# Changing a nanobody against an actinomycete acyl carrier protein

Target, acyl carrier protein from Actinomycetes: MRTDPVQAPTPTTPPTERDPIAVSATSSPQQNTTEIETGLLAFLESRVKVPVDPETDLFASGAVTSLFSLELVVHVETAYGVAVGGADLTLDNFRTVRAMTALVGRLRADTTGGTDA

Starting nanobody, numbered sequentially along the chain: QVQLQESGGGLVQAGGSLRLSCAASGYIDEDTDMGWYRQAPGKEREFVAAIFRGNRTMYADSVKGRFTISRDNAKNTVYLQMNSLKPEDTAVYYCAALEVTPGRRSDYWGQGTQVTVSS

Predicted complex (target, then binder):
Amino acid sequence: MRTDPVQAPTPTTPPTERDPIAVSATSSPQQNTTEIETGLLAFLESRVKVPVDPETDLFASGAVTSLFSLELVVHVETAYGVAVGGADLTLDNFRTVRAMTALVGRLRADTTGGTDA
Amino acid sequence: QVQLQESGGGLVQAGGSLRLSCAASGYIDEDTDMGWYRQAPGKEREFVAAIFRGNRTMYADSVKGRFTISRDNAKNTVYLQMNSLKPEDTAVYYCAALEVTPGRRSDYWGQGTQVTVSS
């Protein structure tokens, strides 16, 4: 009628933009970098004694002590379904949350091809 | 259930070398992740080196290029070859093992071996 939809050619149906988009983003086996970063920050905040942000040097700051450094590598592999090869198993790749997030992204692109989408 | 025993520590001049051994007794999976940690007086224990399944290795910045971790599964032993030692490497060195299975985490520590590097 006179309340014709403006620019209606596209939006004939979807009042569900939140849910479908959120489901697609969250159901992706690769999780976006924000989700990986947030998850790593949450994991670390329960296990370290210093404030941590994505750029905090976990080894120089003393945030990663004792057996936790082994646990950190194990956690990254198990939580994100990746295997960290010898060339990638470096302190630099585990030094910060930002570095670990980038590592997970690269490893998923290499092993799953990132084409699992 | 698993016991770790370190050996090979001692007094050495700066620039010298030592080889630490960590013998595991009891059952330990050859895929068990193992590492070396150290603690100097008045400091917290810090990561030195790790060896993971598939003989993948990781090192702290302060020791990279000077220390080498290796494993002999037939002897159930992990080694730390320490070259070009510096006074700041002086610490008690601990061997550690982490076993993680679904629903279970087991941490094992040795009793430590003293390394003293004189300047």

All structures and binding outcomes here are computational predictions, and none has been measured.

## 1. F52I/T57V/D107L

Q: What does F52I/T57V/D107L do to the starting design?

A: It is predicted to impair binding severely. The parent's Phe52 lies against target Leu70, Val73 and Leu89, Thr57 grazes target Leu89, and Asp107 meets target Leu67. The variant has no reliable pose. Removing the ring from that hydrophobic patch is a plausible cause, though not isolated.

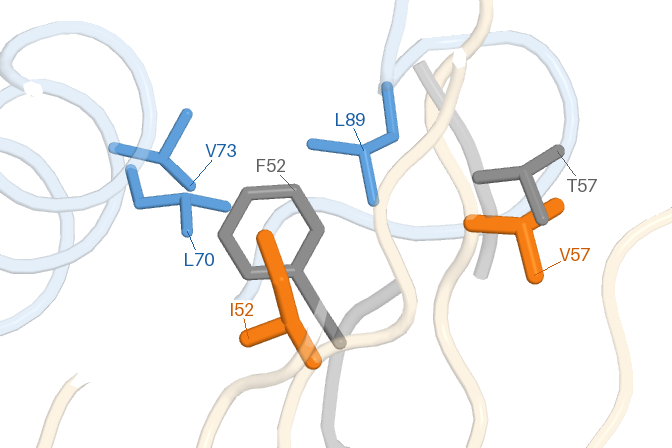
F52I/T57V near target Leu70, Val73 and Leu89, with old side chains gray, new ones orange and target residues blue. Throughout, dashed lines are the polar contacts of just the one model drawn; the discussion ignores those that don't recur across predictions.

## 2. R56L/L98F/D107N

Q: How does R56L/L98F/D107N fare?

A: It comes out far behind in the prediction and cannot be placed with confidence. The parent's Arg56 forms a salt bridge with target Glu77 and hydrogen-bonds to the target's Val84 backbone, and leucine can do neither. Enlarging binder Leu98 may also crowd target Leu67, Leu70 and Glu71.

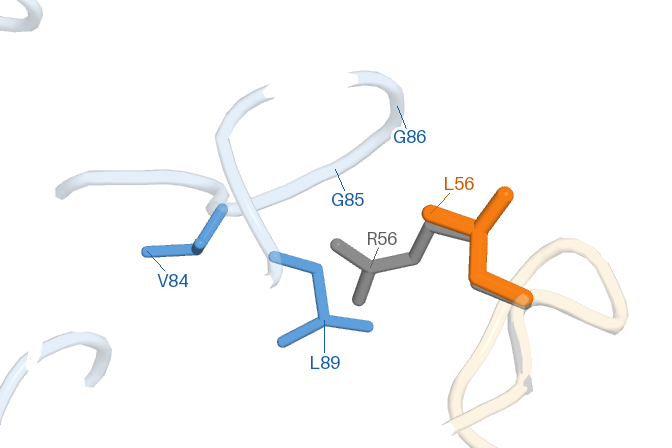
R56L near target Val84, Gly85, Gly86 and Leu89, with the parent overlaid on the variant's pose.

## 3. D33F/F52R/R56V/L98R

Q: What follows from D33F/F52R/R56V/L98R?

A: The variant badly underperforms in silico, with no dependable pose. Arginines replace two hydrophobic side chains that cover target Leu70, while binder Arg56 loses its charge. Either buried charge or the missing salt bridge could be responsible.

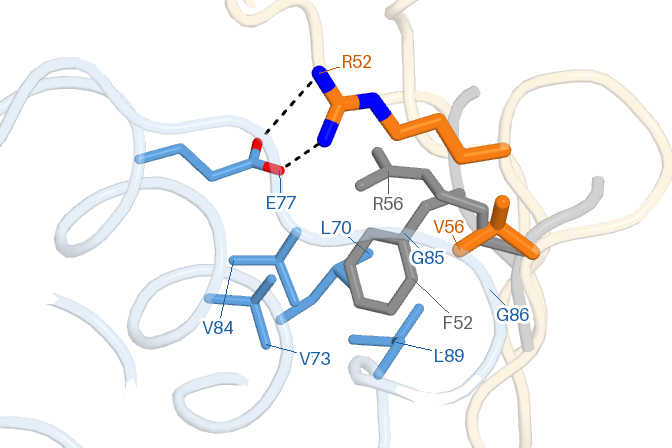
F52R/R56V near target Leu70, Val73, Glu77, Val84 and Leu89.

## 4. A50V/F52N/T57S

Q: How does A50V/F52N/T57S, all within CDR2, compare with the parent?

A: Predicted binding is greatly impaired, and the pose is uncertain. Binder Ala50 and Thr57 only brush the target, so the likeliest cost is trading Phe52's broad nonpolar face for a small polar amide.

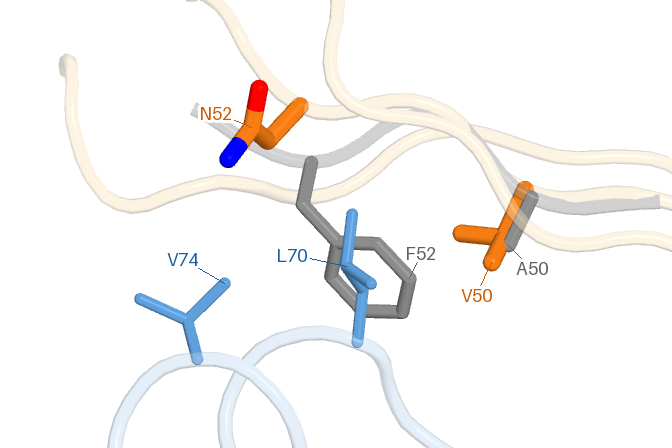
A50V/F52N near target Leu70 and Val74, with the parent overlaid on the variant's pose.

## 5. A50M/R56E/L98I/R105L

Q: What is the effect of A50M/R56E/L98I/R105L?

A: It falls far behind in the prediction, without a credible pose. The parent's Arg56 and Arg105 pair with target Glu77 and Glu71, respectively. Both positive charges disappear, and the new Glu56 may repel target Glu77.

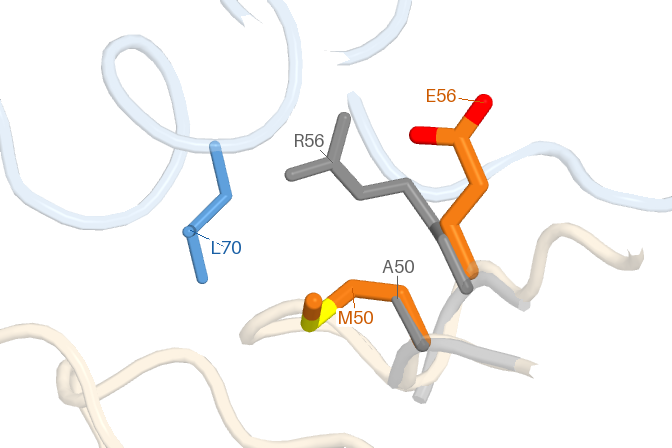
A50M/R56E with target Leu70, the parent overlaid on the variant's pose.

## 6. M58F

Q: What happens with M58F alone?

A: This change is predicted to impair binding sharply. The parent's Met58 nestles among target Val73, Leu89, Thr90 and Leu91, whereas the variant has no convincing placement. The site probably accommodates a flexible chain better than a rigid ring.

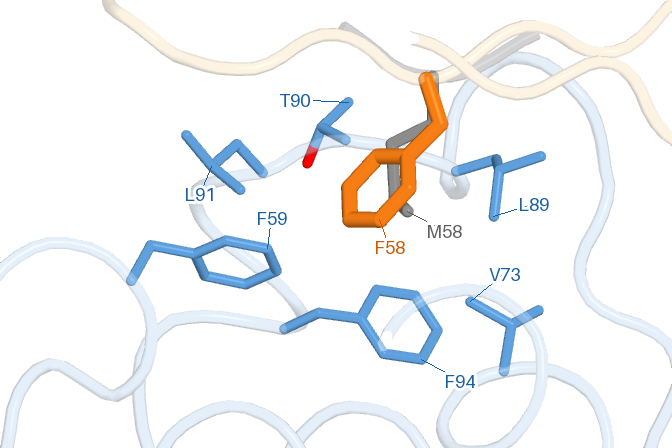
M58F among target Phe59, Val73, Leu89, Thr90, Leu91 and Phe94.

## 7. Y59F

Q: And Y59F, one position along the binder?

A: It comes out about level in the prediction and is not kept. Either ring merely grazes target Leu91, suggesting that the hydroxyl contributes little.

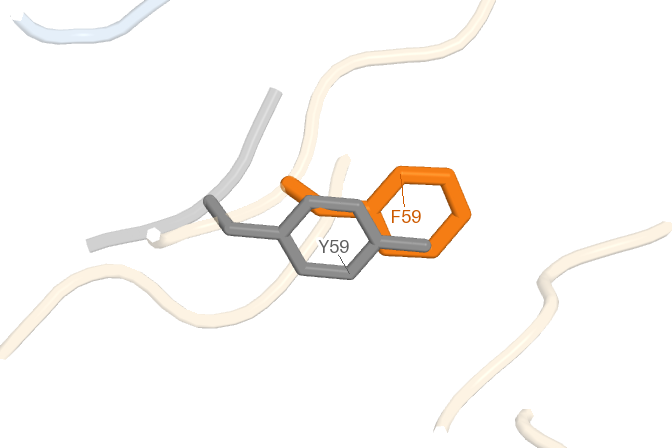
Y59F, with no target residue near enough to draw.

## 8. M58F/A97W/R105K

Q: How does M58F/A97W/R105K perform?

A: It underperforms heavily in silico, leaving the pose unresolved. M58F does this alone, so little can be learned about putting tryptophan near target Leu67 or lysine opposite target Glu71.

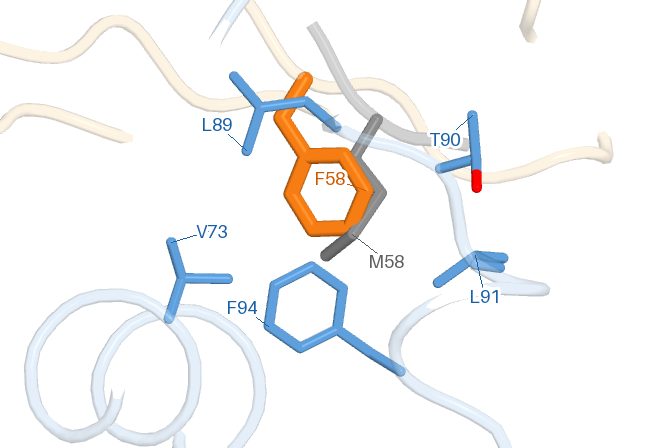
M58F beside target Val73, Leu89, Thr90, Leu91 and Phe94.

## 9. E30S/D31S/V100L/D107E

Q: What does E30S/D31S/V100L/D107E do?

A: It is predicted to improve binding and becomes the parent. Where binder Val100 only skims target Val74, the longer Leu100 rests against target Glu71. Binder Glu107 keeps the contact with target Leu67, which binder Ala96 now joins, while contacts with target Ser69 and Gly86 are shed.

Binder positions 30 and 31 make no lasting contact, but removing their negative charges may suit this acidic site. No single change can take the credit.

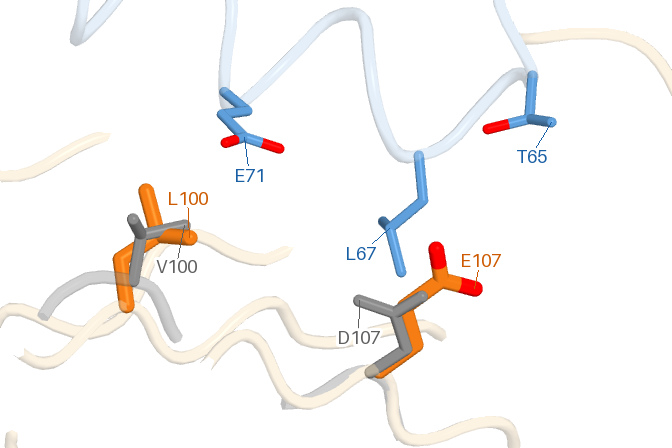
V100L/D107E near target Thr65, Leu67 and Glu71, with the parent overlaid on the variant's pose.

## 10. D33F/R56N/T57F/R105F

Q: Where does D33F/R56N/T57F/R105F stand against the new parent?

A: Far behind in the prediction, with no trustworthy pose. Neutral residues replace the arginines that pair with target Glu77 and Glu71. That probably hurts, although the added rings could also clash.

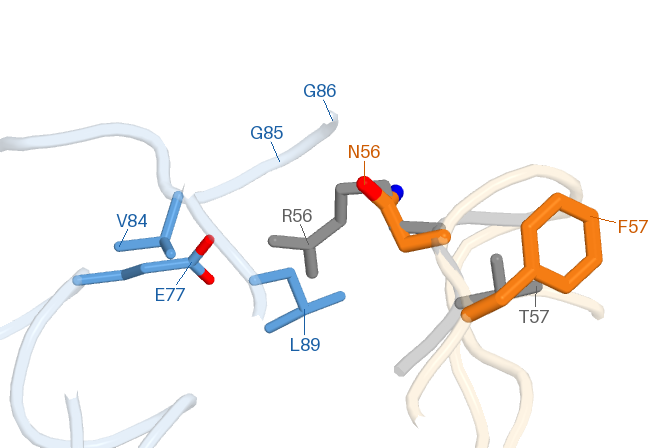
R56N/T57F near target Glu77, Val84 and Leu89.

## 11. D33P

Q: What comes of D33P in CDR1?

A: It outperforms the parent in silico and is carried forward. Binder Asp33 hardly reaches target Leu70 and Val74, while proline sits against both. Elsewhere, binder Arg56 gains contact with target Gly85, and binder Leu100 loses target Glu71. A compact nonpolar residue seems to suit this hydrophobic helix face better than a carboxylate.

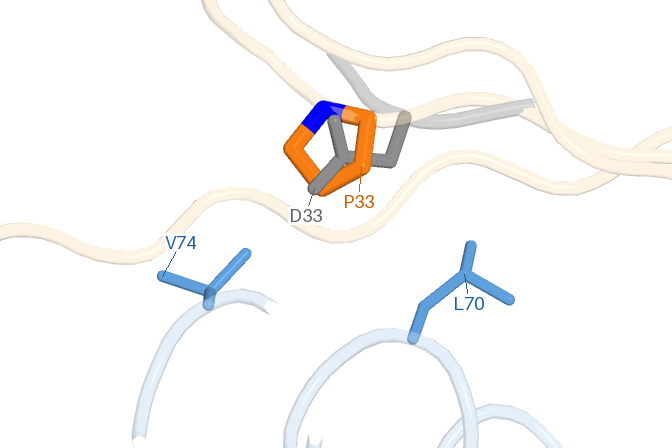
D33P beside target Leu70 and Val74.

## 12. A50I/F52P/L100V

Q: How does A50I/F52P/L100V turn out?

A: It is predicted to impair binding. Binder Ile50 reaches target Leu70 and Val73, and Pro52 keeps most of the old ring's partners, but neither Pro52 nor Val100 holds target Val74. The pose shifts, and binder Tyr37 and Arg56 lose their hydrogen bonds to the target backbone. These losses apparently outweigh the new packing.

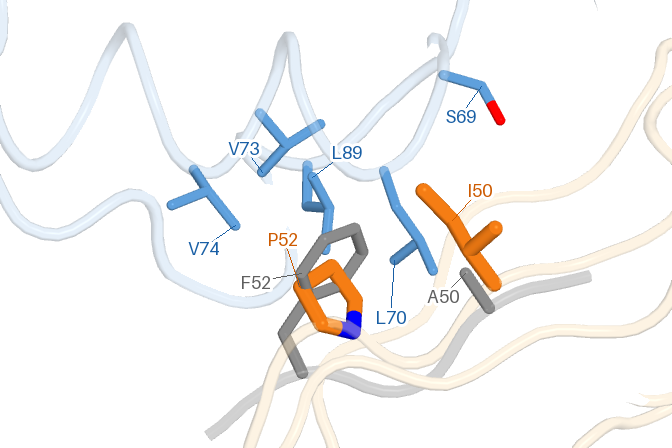
A50I/F52P near target Leu70, Val73, Val74 and Leu89.

## 13. F52Y/M58I/A97M

Q: What about F52Y/M58I/A97M?

A: The variant lands far behind in the prediction and lacks a reliable pose. It adds a hydroxyl at the patch around target Val73, branching beside target Leu89, and bulk near target Leu67. Any of these could spoil a close fit.

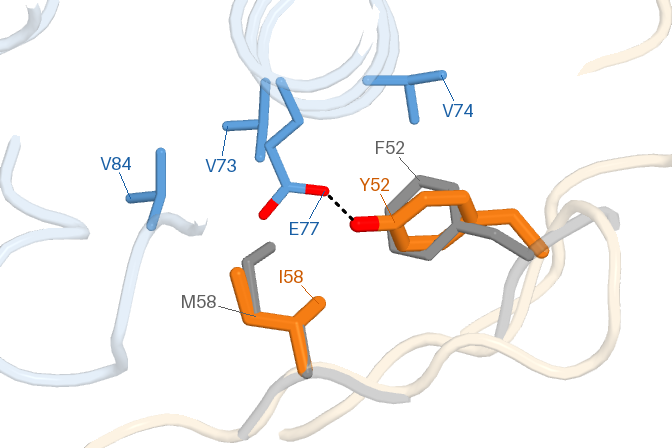
F52Y/M58I near target Val73, Val74, Glu77 and Val84, with the parent overlaid on the variant's pose.

## 14. R104S

Q: How does R104S affect the design?

A: Predicted binding is essentially unchanged, and the parent stays. Neither residue engages the target steadily, though binder Pro33 loses touch with target Val74. This arginine, with no acidic partner on the target, appears dispensable.

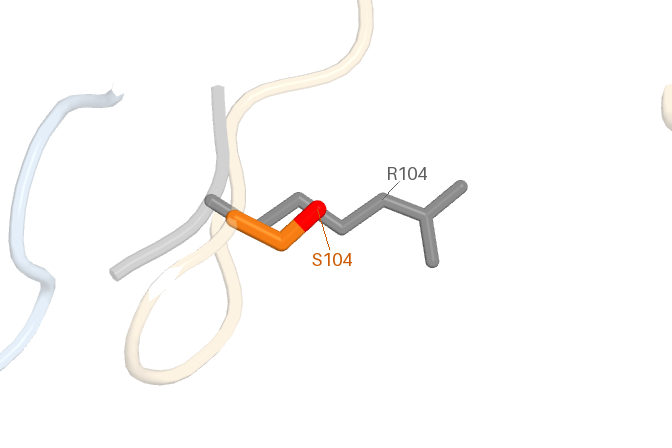
R104S, with the parent overlaid on the variant's pose and no target residue near enough to draw.

## 15. L100D/R105I/E107P

Q: What results from L100D/R105I/E107P in CDR3?

A: It underperforms by a wide margin in silico. Binder Ile105 still touches target Glu71 but cannot form the salt bridge, and Asp100 scarcely meets target Val74. Binder Pro107 retains target Leu67, while Ala96 loses it. Removing a positive charge and adding a negative one near target Glu71 is a likely cost.

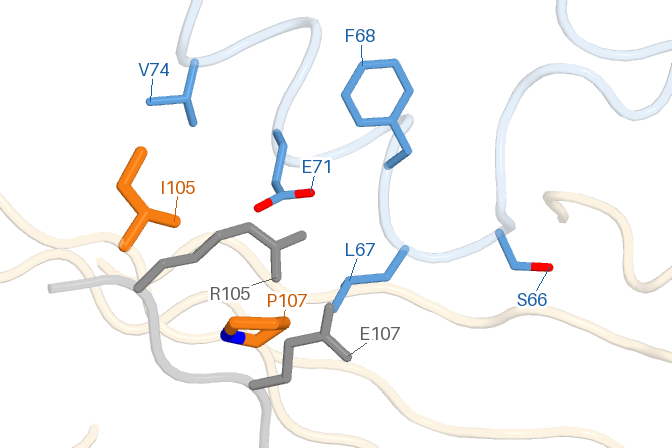
R105I/E107P near target Leu67, Phe68, Glu71 and Val74.

## 16. L100M

Q: How does L100M compare?

A: It roughly ties in the prediction, so leucine stays. Methionine keeps the contact with target Val74 and also reaches target Glu71, with no evident benefit from the extra contact.

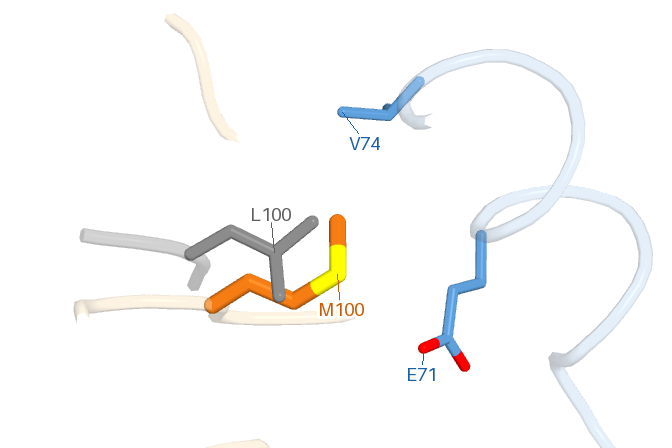
L100M beside target Glu71 and Val74.

## 17. P33V/G35A/R105K

Q: What is the effect of P33V/G35A/R105K?

A: It comes out ahead in the prediction and becomes the parent. Binder Lys105 preserves the salt bridge with target Glu71, Val33 keeps target Leu70 but not Val74, and Ala35, like glycine, only brushes target Leu70. Binder Leu100 regains target Glu71, while Tyr37 loses its hydrogen bond to target Ser69. These contacts do not clearly explain the gain.

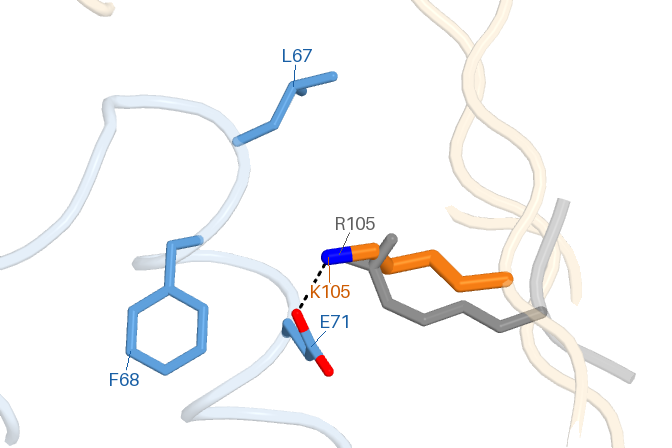
R105K near target Leu67, Phe68 and Glu71.

## 18. I28L/D29S/V33P/R104S

Q: How does I28L/D29S/V33P/R104S fare?

A: It performs much like the parent in silico and is not adopted. Binder positions 28, 29 and 104 have no stable target contact, and Pro33 covers target Leu70 as valine does. Binder Ala35 settles onto that leucine and Arg53 gains a salt bridge with target Glu77, without a net advantage.

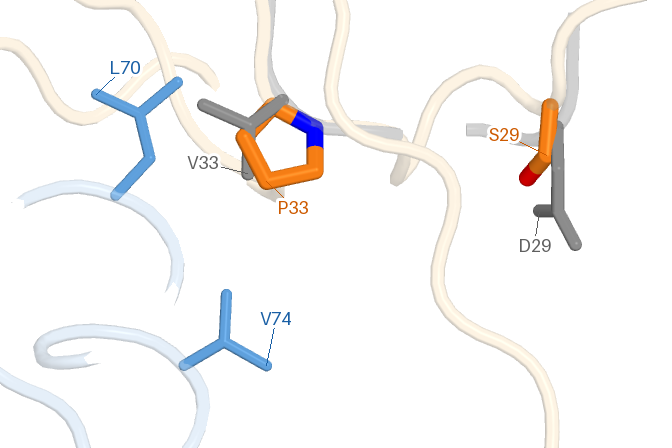
D29S/V33P with target Leu70 and Val74.

## 19. A35F/R56K/T57V/M58E

Q: What happens with A35F/R56K/T57V/M58E?

A: It is predicted to impair binding greatly, and the nanobody sits differently. Binder Lys56 lacks arginine's links to target Glu77 and Val84. Binder Glu58 gives up target Leu89 and Thr90, pairing with target Arg95 but approaching the like charge of target Asp57. Disrupting these CDR2 anchors, perhaps along with the bulk of binder Phe35, may drive the move.

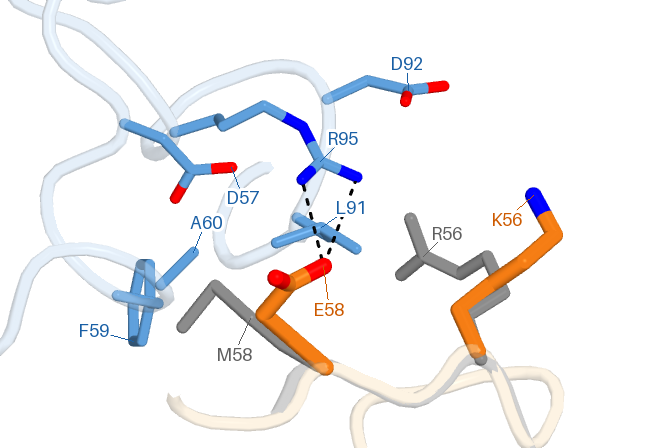
R56K/M58E near target Asp57, Phe59, Leu91, Asp92 and Arg95, with the parent overlaid on the variant's pose.

## The resulting design

The best design is variant 17, far ahead of the start in the prediction. Altogether it carries E30S/D31S/D33V/G35A/V100L/R105K/D107E.

Final sequence: QVQLQESGGGLVQAGGSLRLSCAASGYIDSSTVMAWYRQAPGKEREFVAAIFRGNRTMYADSVKGRFTISRDNAKNTVYLQMNSLKPEDTAVYYCAALELTPGRKSEYWGQGTQVTVSS

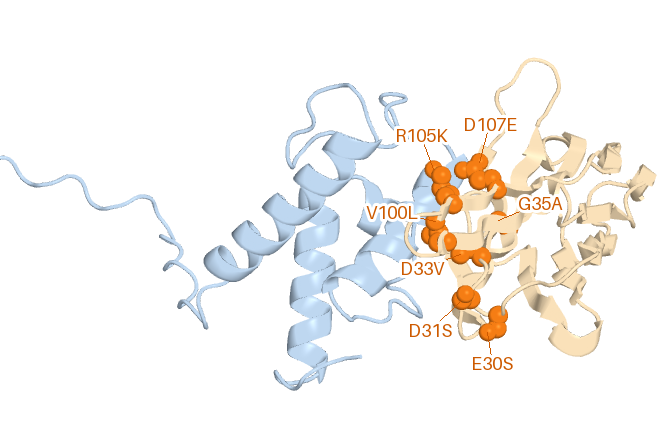
The final complex, with the target pale blue, the binder pale orange and side chains that differ from the start as orange spheres.

## What this target wants from a binder

The predictions favor closely fitted nonpolar side chains over target Leu70, Val73, Val74, Leu89 and Leu91. On the binder, that means phenylalanine at 52, methionine at 58, leucine at 98, proline or valine at 33, and leucine or methionine at 100. Single changes support the choices at 33, 58 and 100, whereas 52 and 98 change only in combinations.

Around this core, they favor binder Arg56 for target Glu77 and the Val84 backbone, and lysine or arginine at binder position 105 for target Glu71. In the final model, binder Tyr37 hydrogen-bonds to the target's Ser66 backbone and joins Glu107 and Trp109 around target Leu67, while binder Phe47 covers target Leu70 and Leu91.

The predictions argue against phenylalanine at binder position 58, and against combinations that replace Phe52, remove either salt bridge, bring charge onto the hydrophobic patch, or put large residues at binder positions 33, 35, 50 or 97.